# Side-chain replacements in a nanobody against a pyrroline-5-carboxylate reductase domain

This site sets positively charged side chains beside hydrophobic ones on a helical surface, so a binder has to cover nonpolar patches without stranding charges away from water. The target is a pyrroline-5-carboxylate reductase catalytic N-terminal domain-containing protein from a marine metagenome, and the binder is a nanobody. All structures and effects reported here are computed, not measured.

Target sequence: MREELDLETINGFELGEAAELCDLAVLTVPYSSHARILKIVKEYLQGKILVDTTVPLQKEVTKVSLPKAGSVAVEAQNILGDDVTVIAALQNIGSHLLNSDDRIDAEVLISGNNEDALNLVTELVGELGLRSWHVGQLENSAAAEALTSILISINKKYKRKSSGIKITSH

Starting nanobody: QVQLQESGGGLVQPGGSLRLSCAASGDVSSIDSVGWYRQSPGKQRELVATIVGEGIKLHVYSVKGRFTISRENAKNAWYLQMNSLKPEDTGVYYCHAETYSDEESWGQGTQVTVSS

The two are predicted to dock like this:
């Protein structure tokens, strides 16, 4: 009864632990294909959670550029309709680092409008060994998306291989 | 305006293979995505596989590992390689294109029948 959509570019995390039986998809596509892919898969995502990791990088990757909707994640929610729960996460973590055994010295900002979905995504991100922070409603994803261009600019100016952010306290 | 022509359907035994072809003509440079849909008897048309943009491929779960979508740019052609066919794969297979401006085109369909 479960016709899961198995997409080369949409991945669920392996459900190794305690993950609830709620279906979840992770979107890892270039922004240039983002809207088209969502339109194609929309009917298969109804009632599910989508983790959107997409950032709106343009030709000049160091320049902050956000879509008219305010963020890519908000754009995704608009395309998919209210029966899909969009959570924005992992924009500031490179896919290369997620696929390696290297220690990831960065933290994840998670935004969205559904508390149960936020908690589930927090749990899945934690299984990757990453600390995360709920940073408000989905519209706040704009900050995490914009941050990617800032981190690229820092990498270029200071000749860093990669960079990330952490939330600090005294 | 994009025109699509499918070919390669037919009758095959369970476990067999078929390769569907979709040839595009007209304003082919405007194409953003090409996909294969199928309509089984008594059911609505459903997605099988699609290629988007520069080659992002999507396959529905029921065909994963059995079907492979591919593209041959030099011929403006798309293919669906169908292996390990099952009776439930029986239906009319349609090629579908969508342009960057969201204009859709459908082929006429090609029948695939899997039976012993």
């Amino acid at each position: 009864m479960r016709e899961e959509l198995d997409l080369e570019t949409i991945n669920g995390f392996e459900l190794g632990e305690a993950a609830e039986l709620c279906d979840l998809a992770v979107l890892t596509v270039p922004y240039s294909s983002h809207a088209r892919i969502l339109k194609i898969v929309k009917e298969y995502l109804q009632g599910k959670i989508l983790v959107d990791t997409t950032v709106p990088l343009q030709k000049e990757v160091t320049k902050v550029s956000l879509p008219k909707a305010g963020s890519v994640a908000v754009e995704a929610q608009n395309i998919l309709g209210d029966d899909v729960t969009v959570i924005a996460a992992l924009q500031n973590i490179g896919s290369h680092l997620l696929n390696s055994d290297d220690r990831i010295d960065a933290e994840v900002l998670i935004s969205g409008n559904n508390e149960d979905a936020l908690n589930l995504v927090t749990e899945l991100v934690g299984e990757l060994g990453l600390r995360s922070w709920h940073v408000g409603q989905l519209e706040n994803s704009a900050a995490a998306e914009a941050l990617t261009s800032i981190l690229i600019s820092i990498n270029k100016k200071y000749k860093r291989k990669s960079s990330g952010i952490k939330i600090t306290s005294h | 305006q994009v025109q699509l022509q499918e070919s390669g359907g037919g009758l095959v035994q369970p476990g067999g293979s078929l390769r569907l072809s979709c040839a595009a003509s007209g304003d082919v440079s405007s194409i953003d995505s090409v996909g294969w849909y199928r309509q089984s008897p008594g059911k609505q048309r459903e997605l099988v596989a699609t290629i988007v943009g520069e080659g992002i491929k999507l396959h529905v779960y029921s065909v994963k590992g059995r079907f492979t979508i591919s593209r041959e740019n030099a011929k403006n052609a798309w293919y669906l390689q169908m292996n390990s066919l099952k009776p439930e794969d029986t239906g009319v297979y349609y090629c579908h294109a969508e342009t960057y401006s969201d204009e859709e085109s459908w082929g006429q369909g090609t029948q695939v029948t899997v039976s012993s």

Numbering is sequential along each chain and follows no antibody scheme. Each variant is built on and compared with the parent, the best design so far, and its replacements carry forward only if it improves on that parent.

## 1. Val52Arg

With Val52Arg in the binder's CDR2, predicted affinity falls sharply. The parent's valine rests against target Arg36 and Ile37, whereas the variant has no reliable pose. A long cation probably suits neither the neighboring positive charge nor the hydrophobic isoleucine.

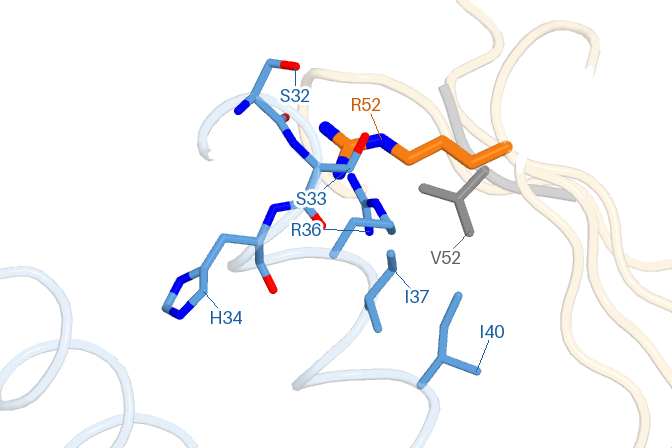
Val52Arg overlaid on the parent's pose near target Arg36 and Ile37, with the old side chain gray, the new one orange and target residues blue. Each close-up shows one of several predicted models, with close polar atoms joined by dashes; some don't hold up in repeat predictions, and the text doesn't count them.

## 2. Ser33Asn, His59Asn, Asp102Tyr

Predicted binding under Ser33Asn, His59Asn and Asp102Tyr is severely impaired, and no clear pose emerges. In the parent, Ser33 of CDR1 lies against target Arg36, Asp102 of CDR3 forms a salt bridge with it, and His59 of CDR2 has no steady contact. Disturbing two arginine partners is a plausible cause, but the replacements cannot be separated here.

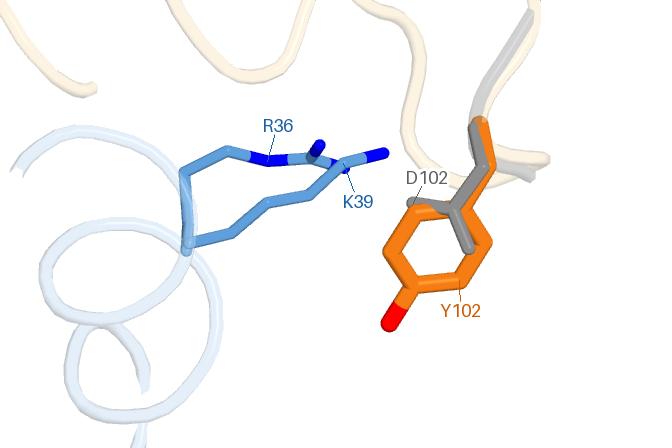
Asp102Tyr overlaid on the parent's pose, with target Arg36 and Lys39.

## 3. Leu58Asn

The Leu58Asn variant has a much lower computed affinity than the parent and no dependable pose. Leu58, in CDR2, only grazes target Ile37 and Val41. So light a contact hardly explains the size of the loss, though a polar amide may be poorly accommodated beside these hydrocarbon side chains.

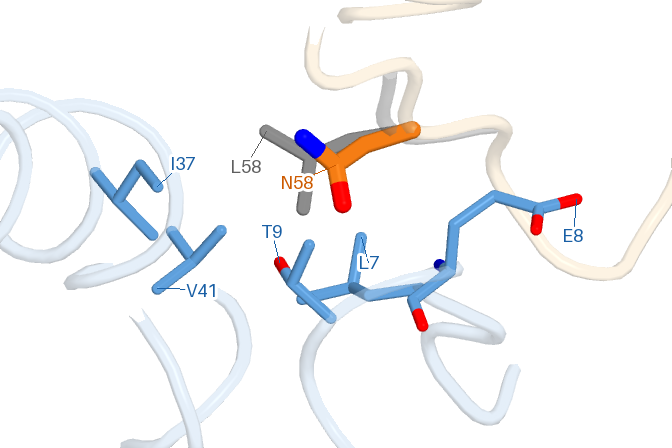
Leu58Asn overlaid on the parent's pose near target Ile37 and Val41.

## 4. Asp102Arg

In the Asp102Arg variant, the modelled interaction is greatly weakened, leaving the pose uncertain. The replacement puts a cation where a carboxylate paired with target Arg36, likely turning attraction into repulsion.

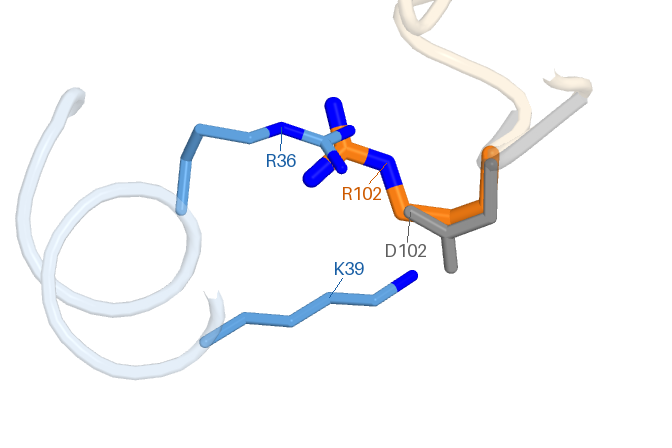
Asp102Arg overlaid on the parent's pose, with target Arg36 and Lys39.

## 5. Asp102Thr

When Asp102Thr goes into the binder, expected affinity drops steeply, and the complex cannot be placed reliably. Threonine cannot keep the salt bridge to target Arg36. Its hydroxyl can accept a hydrogen bond, but on this short, branched side chain it may not reach the arginine.

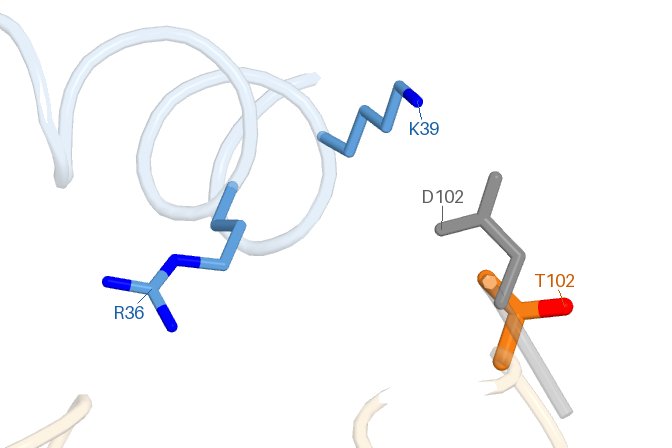
Asp102Thr with target Arg36 and Lys39.

## 6. Ser33His, Ile56Arg, Asp102Leu

Binding under Ser33His, Ile56Arg and Asp102Leu is predicted to be badly impaired, with no settled pose. Two of the replacements alter partners of target Arg36, and leucine offers it no polar group. The other puts a charge where CDR2's Ile56 meets target Pro30 and Ile37. Any of the three could contribute.

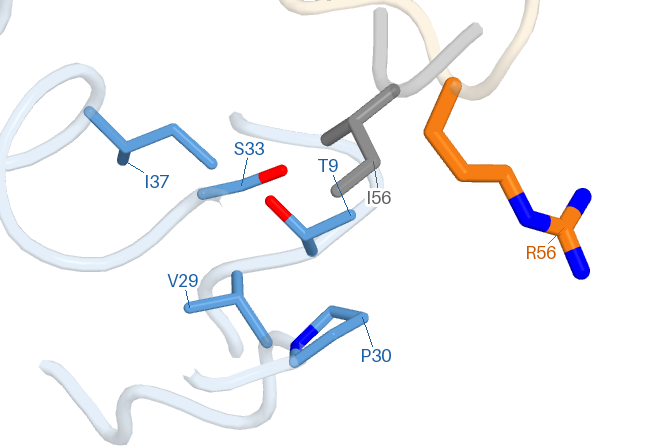
Ile56Arg overlaid on the parent's pose near target Val29, Pro30 and Ile37.

## 7. Val52Thr, Leu58Val, Glu98Pro

The variant carrying Val52Thr, Leu58Val and Glu98Pro falls far below the parent in predicted affinity and lacks a credible pose. Proline removes the CDR3 carboxylate that bridges target Arg36 and Lys39, and it restricts the backbone. Threonine adds polarity and valine shortens the reach beside target Ile37. Their separate costs are unknown.

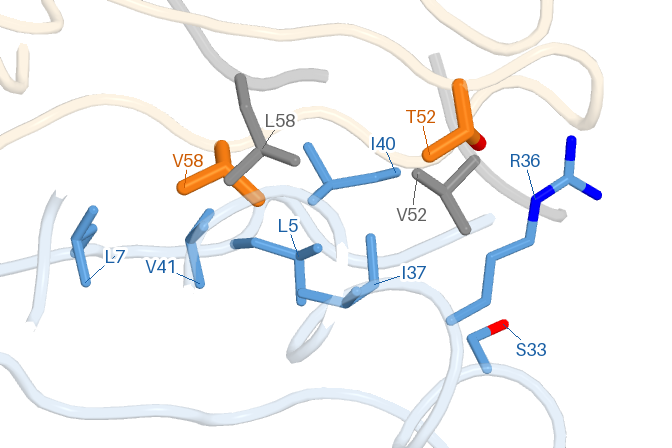
Leu58Val and Val52Thr near target Arg36, Ile37 and Val41.

## 8. Asp32Asn

In the Asp32Asn variant, the computed interaction is weakened. CDR1's Asp32 packs and forms a salt bridge with target Arg36, which the neutral amide only brushes. The pose shifts, and binder Thr99 and Asp102 lose their bonds to that arginine too.

Binder Ser33 gains a hydrogen bond to it, while Ile56 and Leu58 reach target Val29 and Phe13, respectively, but these gains do not compensate. The charge at position 32 appears to hold the surrounding network in place.

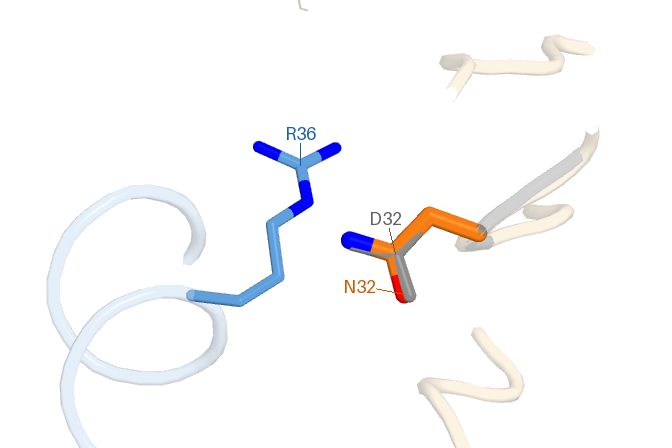
Asp32Asn beside target Arg36, with the parent overlaid on the new pose.

## 9. Glu98Leu

With Glu98Leu in the binder, predicted affinity falls. The salt bridges to target Arg36 and Lys39 disappear, and leucine makes only glancing contact with target Ile40. Binder Ser33 and Val52 move from the arginine to that isoleucine, and Ile56 leaves target Pro30. The glutamate seems to fix the binder's position along the helix.

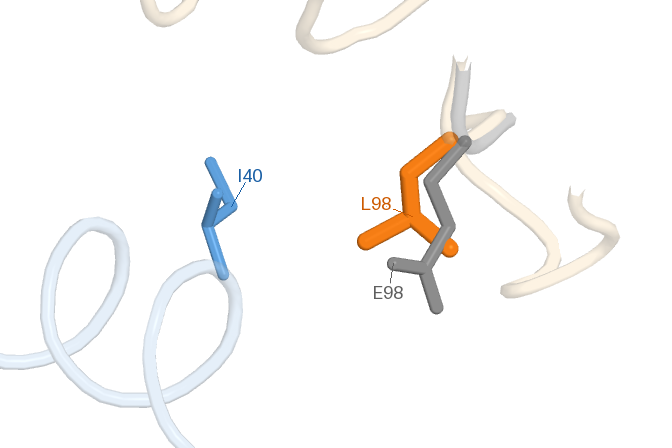
Glu98Leu beside target Ile40, with the parent overlaid on the new pose.

## 10. Ser33Asn, Gly53Gln, Thr99Glu

Modelled binding under Ser33Asn, Gly53Gln and Thr99Glu is heavily impaired, and the pose is unresolved. CDR2's Gly53 sits just within reach of target Ser33, so glutamine may crowd the helix, as may asparagine at binder position 33. CDR3's Thr99 bonds to target Arg36 through its backbone, a contact that needs no acidic side chain. No single cause is isolated.

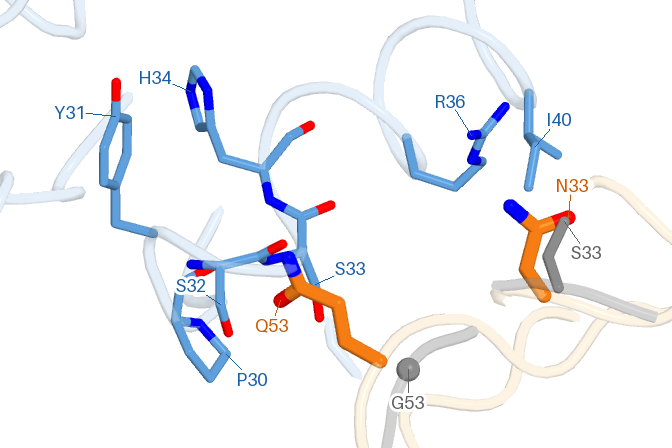
Ser33Asn and Gly53Gln overlaid on the parent's pose near target Ser33 and Arg36.

## 11. Ile56Val, Lys57Gly, Leu58Ile

The Ile56Val, Lys57Gly and Leu58Ile variant has a far lower expected affinity and no trustworthy pose. Two conservative replacements reshape the side chains facing target Pro30, Ile37 and Val41, while Lys57 has no stable contact to lose. The contacts explain little, although glycine could loosen CDR2.

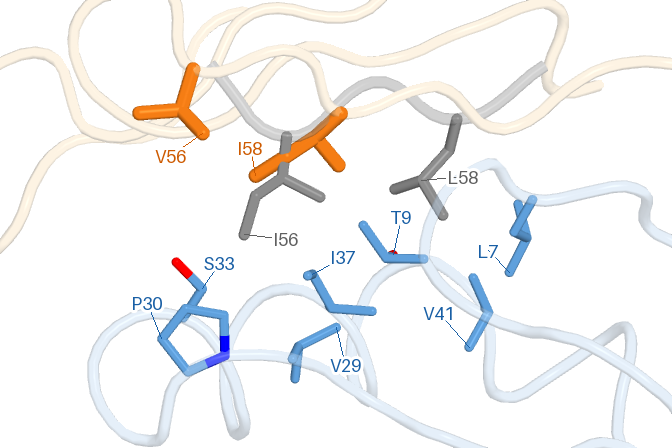
Ile56Val and Leu58Ile overlaid on the parent's pose near target Pro30, Ile37 and Val41.

## 12. Asp102Tyr

In the Asp102Tyr variant, the predicted interaction is much weaker, with no well-defined pose. A bulky ring apparently cannot stand in for the compact partner of target Arg36. This replacement alone could account for the loss in variant 2, which leaves the other two changes there unjudged.

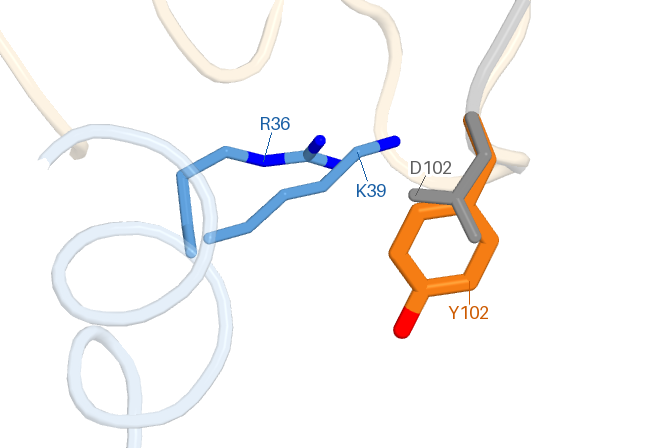
Asp102Tyr alone, overlaid on the parent's pose with target Arg36 and Lys39.

## 13. Leu58Phe

When Leu58Phe goes into the binder, computed affinity rises. Where leucine skims target Ile37 and Val41, phenylalanine packs against target Val41 and Tyr44. The larger ring probably fills hydrophobic space that leucine leaves open.

The pose adjusts: framework Leu47 trades its packing on target Tyr44 for Val41, and framework Val60 takes up the tyrosine. Binder Ile56 leaves target Ile37 and gains Val29. This variant becomes the parent.

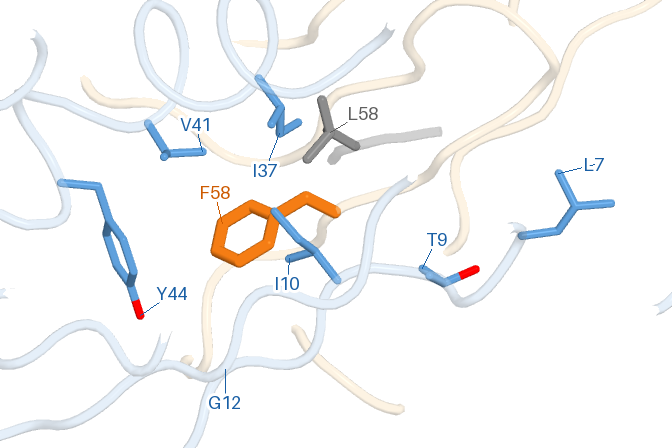
Leu58Phe with target Ile37, Val41 and Tyr44.

## 14. Phe58Lys, Glu98Asp, Asp102Trp

Binding under Phe58Lys, Glu98Asp and Asp102Trp is predicted to be strongly impaired, and no convincing pose remains. Lysine brings charge to target Val41 and Tyr44, aspartate shortens the reach to target Arg36 and Lys39, and tryptophan removes a salt bridge to that arginine. Each is a plausible liability.

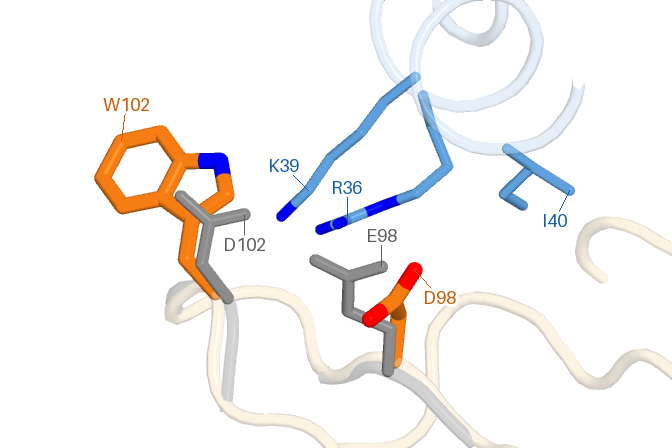
Asp102Trp and Glu98Asp overlaid on the parent's pose near target Arg36, Lys39 and Ile40.

## 15. Asp32Glu, Ile56Ser, Asp102Asn

The variant with Asp32Glu, Ile56Ser and Asp102Asn has a higher predicted affinity and becomes the parent. Glu32 keeps the packing and salt bridge with target Arg36, and Asn102 holds that arginine by a hydrogen bond in place of a salt bridge. Ser56 gives up target Pro30, stays against Val29 and hydrogen-bonds to target Ser33.

Binder Val52 also gains contact with target Ser33, and Phe58 with target Ile37, while Glu98 loses its packing on target Lys39 but keeps the salt bridge. No replacement can be credited alone. In this combination, position 102 evidently manages without a charge, perhaps because asparagine preserves aspartate's shape.

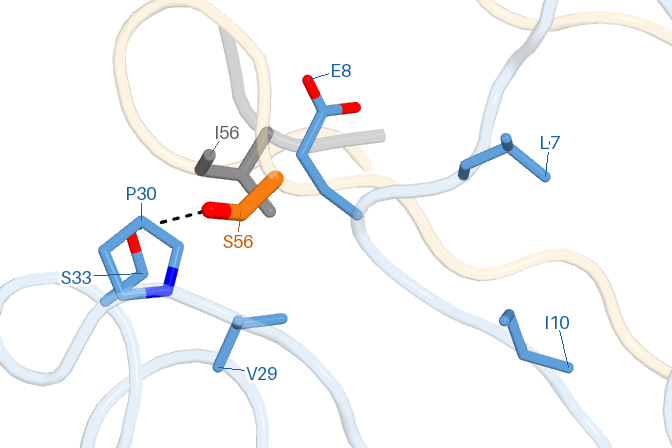
Ile56Ser near target Val29, Pro30 and Ser33.

## 16. Ser33Phe

In the Ser33Phe variant, the modelled interaction is drastically weakened and the pose becomes unreliable. The binder's small serine fits against target Arg36, among that residue's other partners. A phenyl ring probably overcrowds them.

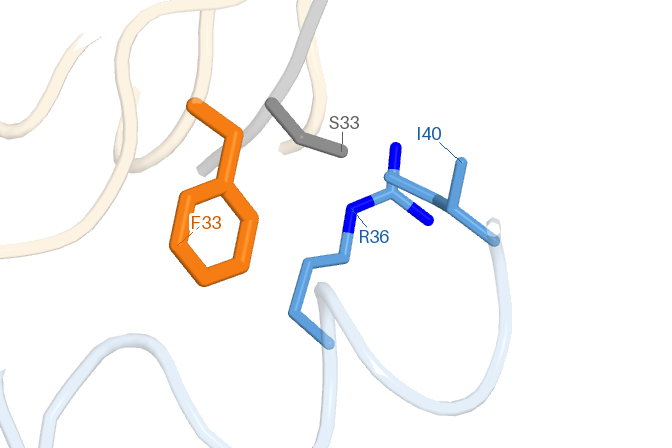
Ser33Phe with target Arg36 and Ile40.

## 17. Lys57His

With Lys57His in CDR2, expected affinity falls a long way, and no firm pose is found. The parent's lysine makes only marginal contact with target Thr9 and Ile37, so the contacts do not explain this result.

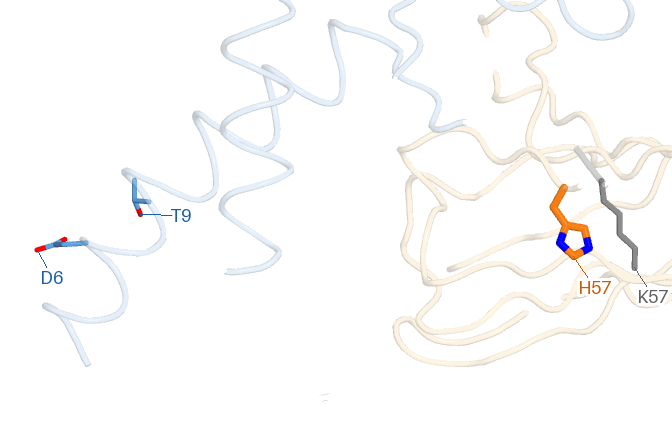
Lys57His with target Asp6 and Thr9.

## The resulting design

The best design is variant 15, which carries Asp32Glu, Ile56Ser, Leu58Phe and Asp102Asn. Its predicted binding is far better than that of the starting nanobody, and its modelled interface is moderately confident.

Final nanobody: QVQLQESGGGLVQPGGSLRLSCAASGDVSSIESVGWYRQSPGKQRELVATIVGEGSKFHVYSVKGRFTISRENAKNAWYLQMNSLKPEDTGVYYCHAETYSNEESWGQGTQVTVSS

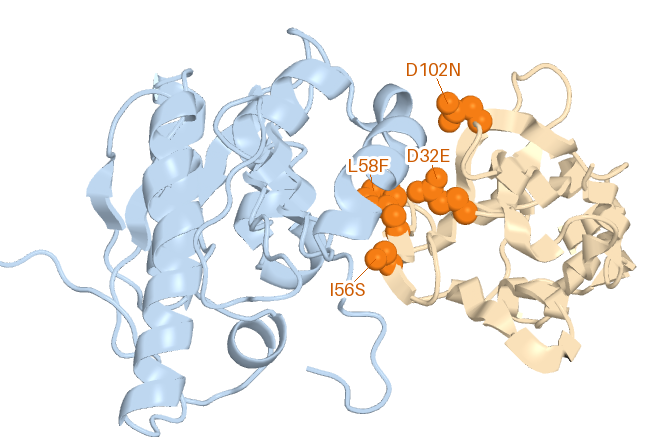
The final complex, with the target pale blue, the binder pale orange and side chains that differ from the start as orange spheres.

## What this target wants

The predictions favor a binder that surrounds target Arg36 with complementary groups. That means an acid at binder position 32, a glutamate at 98 that also reaches target Lys39, and a backbone hydrogen bond from 99. Position 102 suits aspartate or, in the final combination, asparagine, and position 33 does best as a small serine.

Along the same helix, they favor hydrophobic cover: Val52 on target Ile37, Leu47 and Thr50 on target Ile40, and an aromatic ring at 58 across target Ile37, Val41 and Tyr44, with Val60 also against the tyrosine. At the loop edge, position 56 accommodates a serine that bonds to target Ser33.

The changes to avoid, by these predictions, are neutralizing 32 or 98, adding positive charge at 52 or 102, placing a bulky ring at 33 or 102, and putting a polar side chain at 58. Threonine at 102 and histidine at 57 also fare poorly, the latter for no evident reason.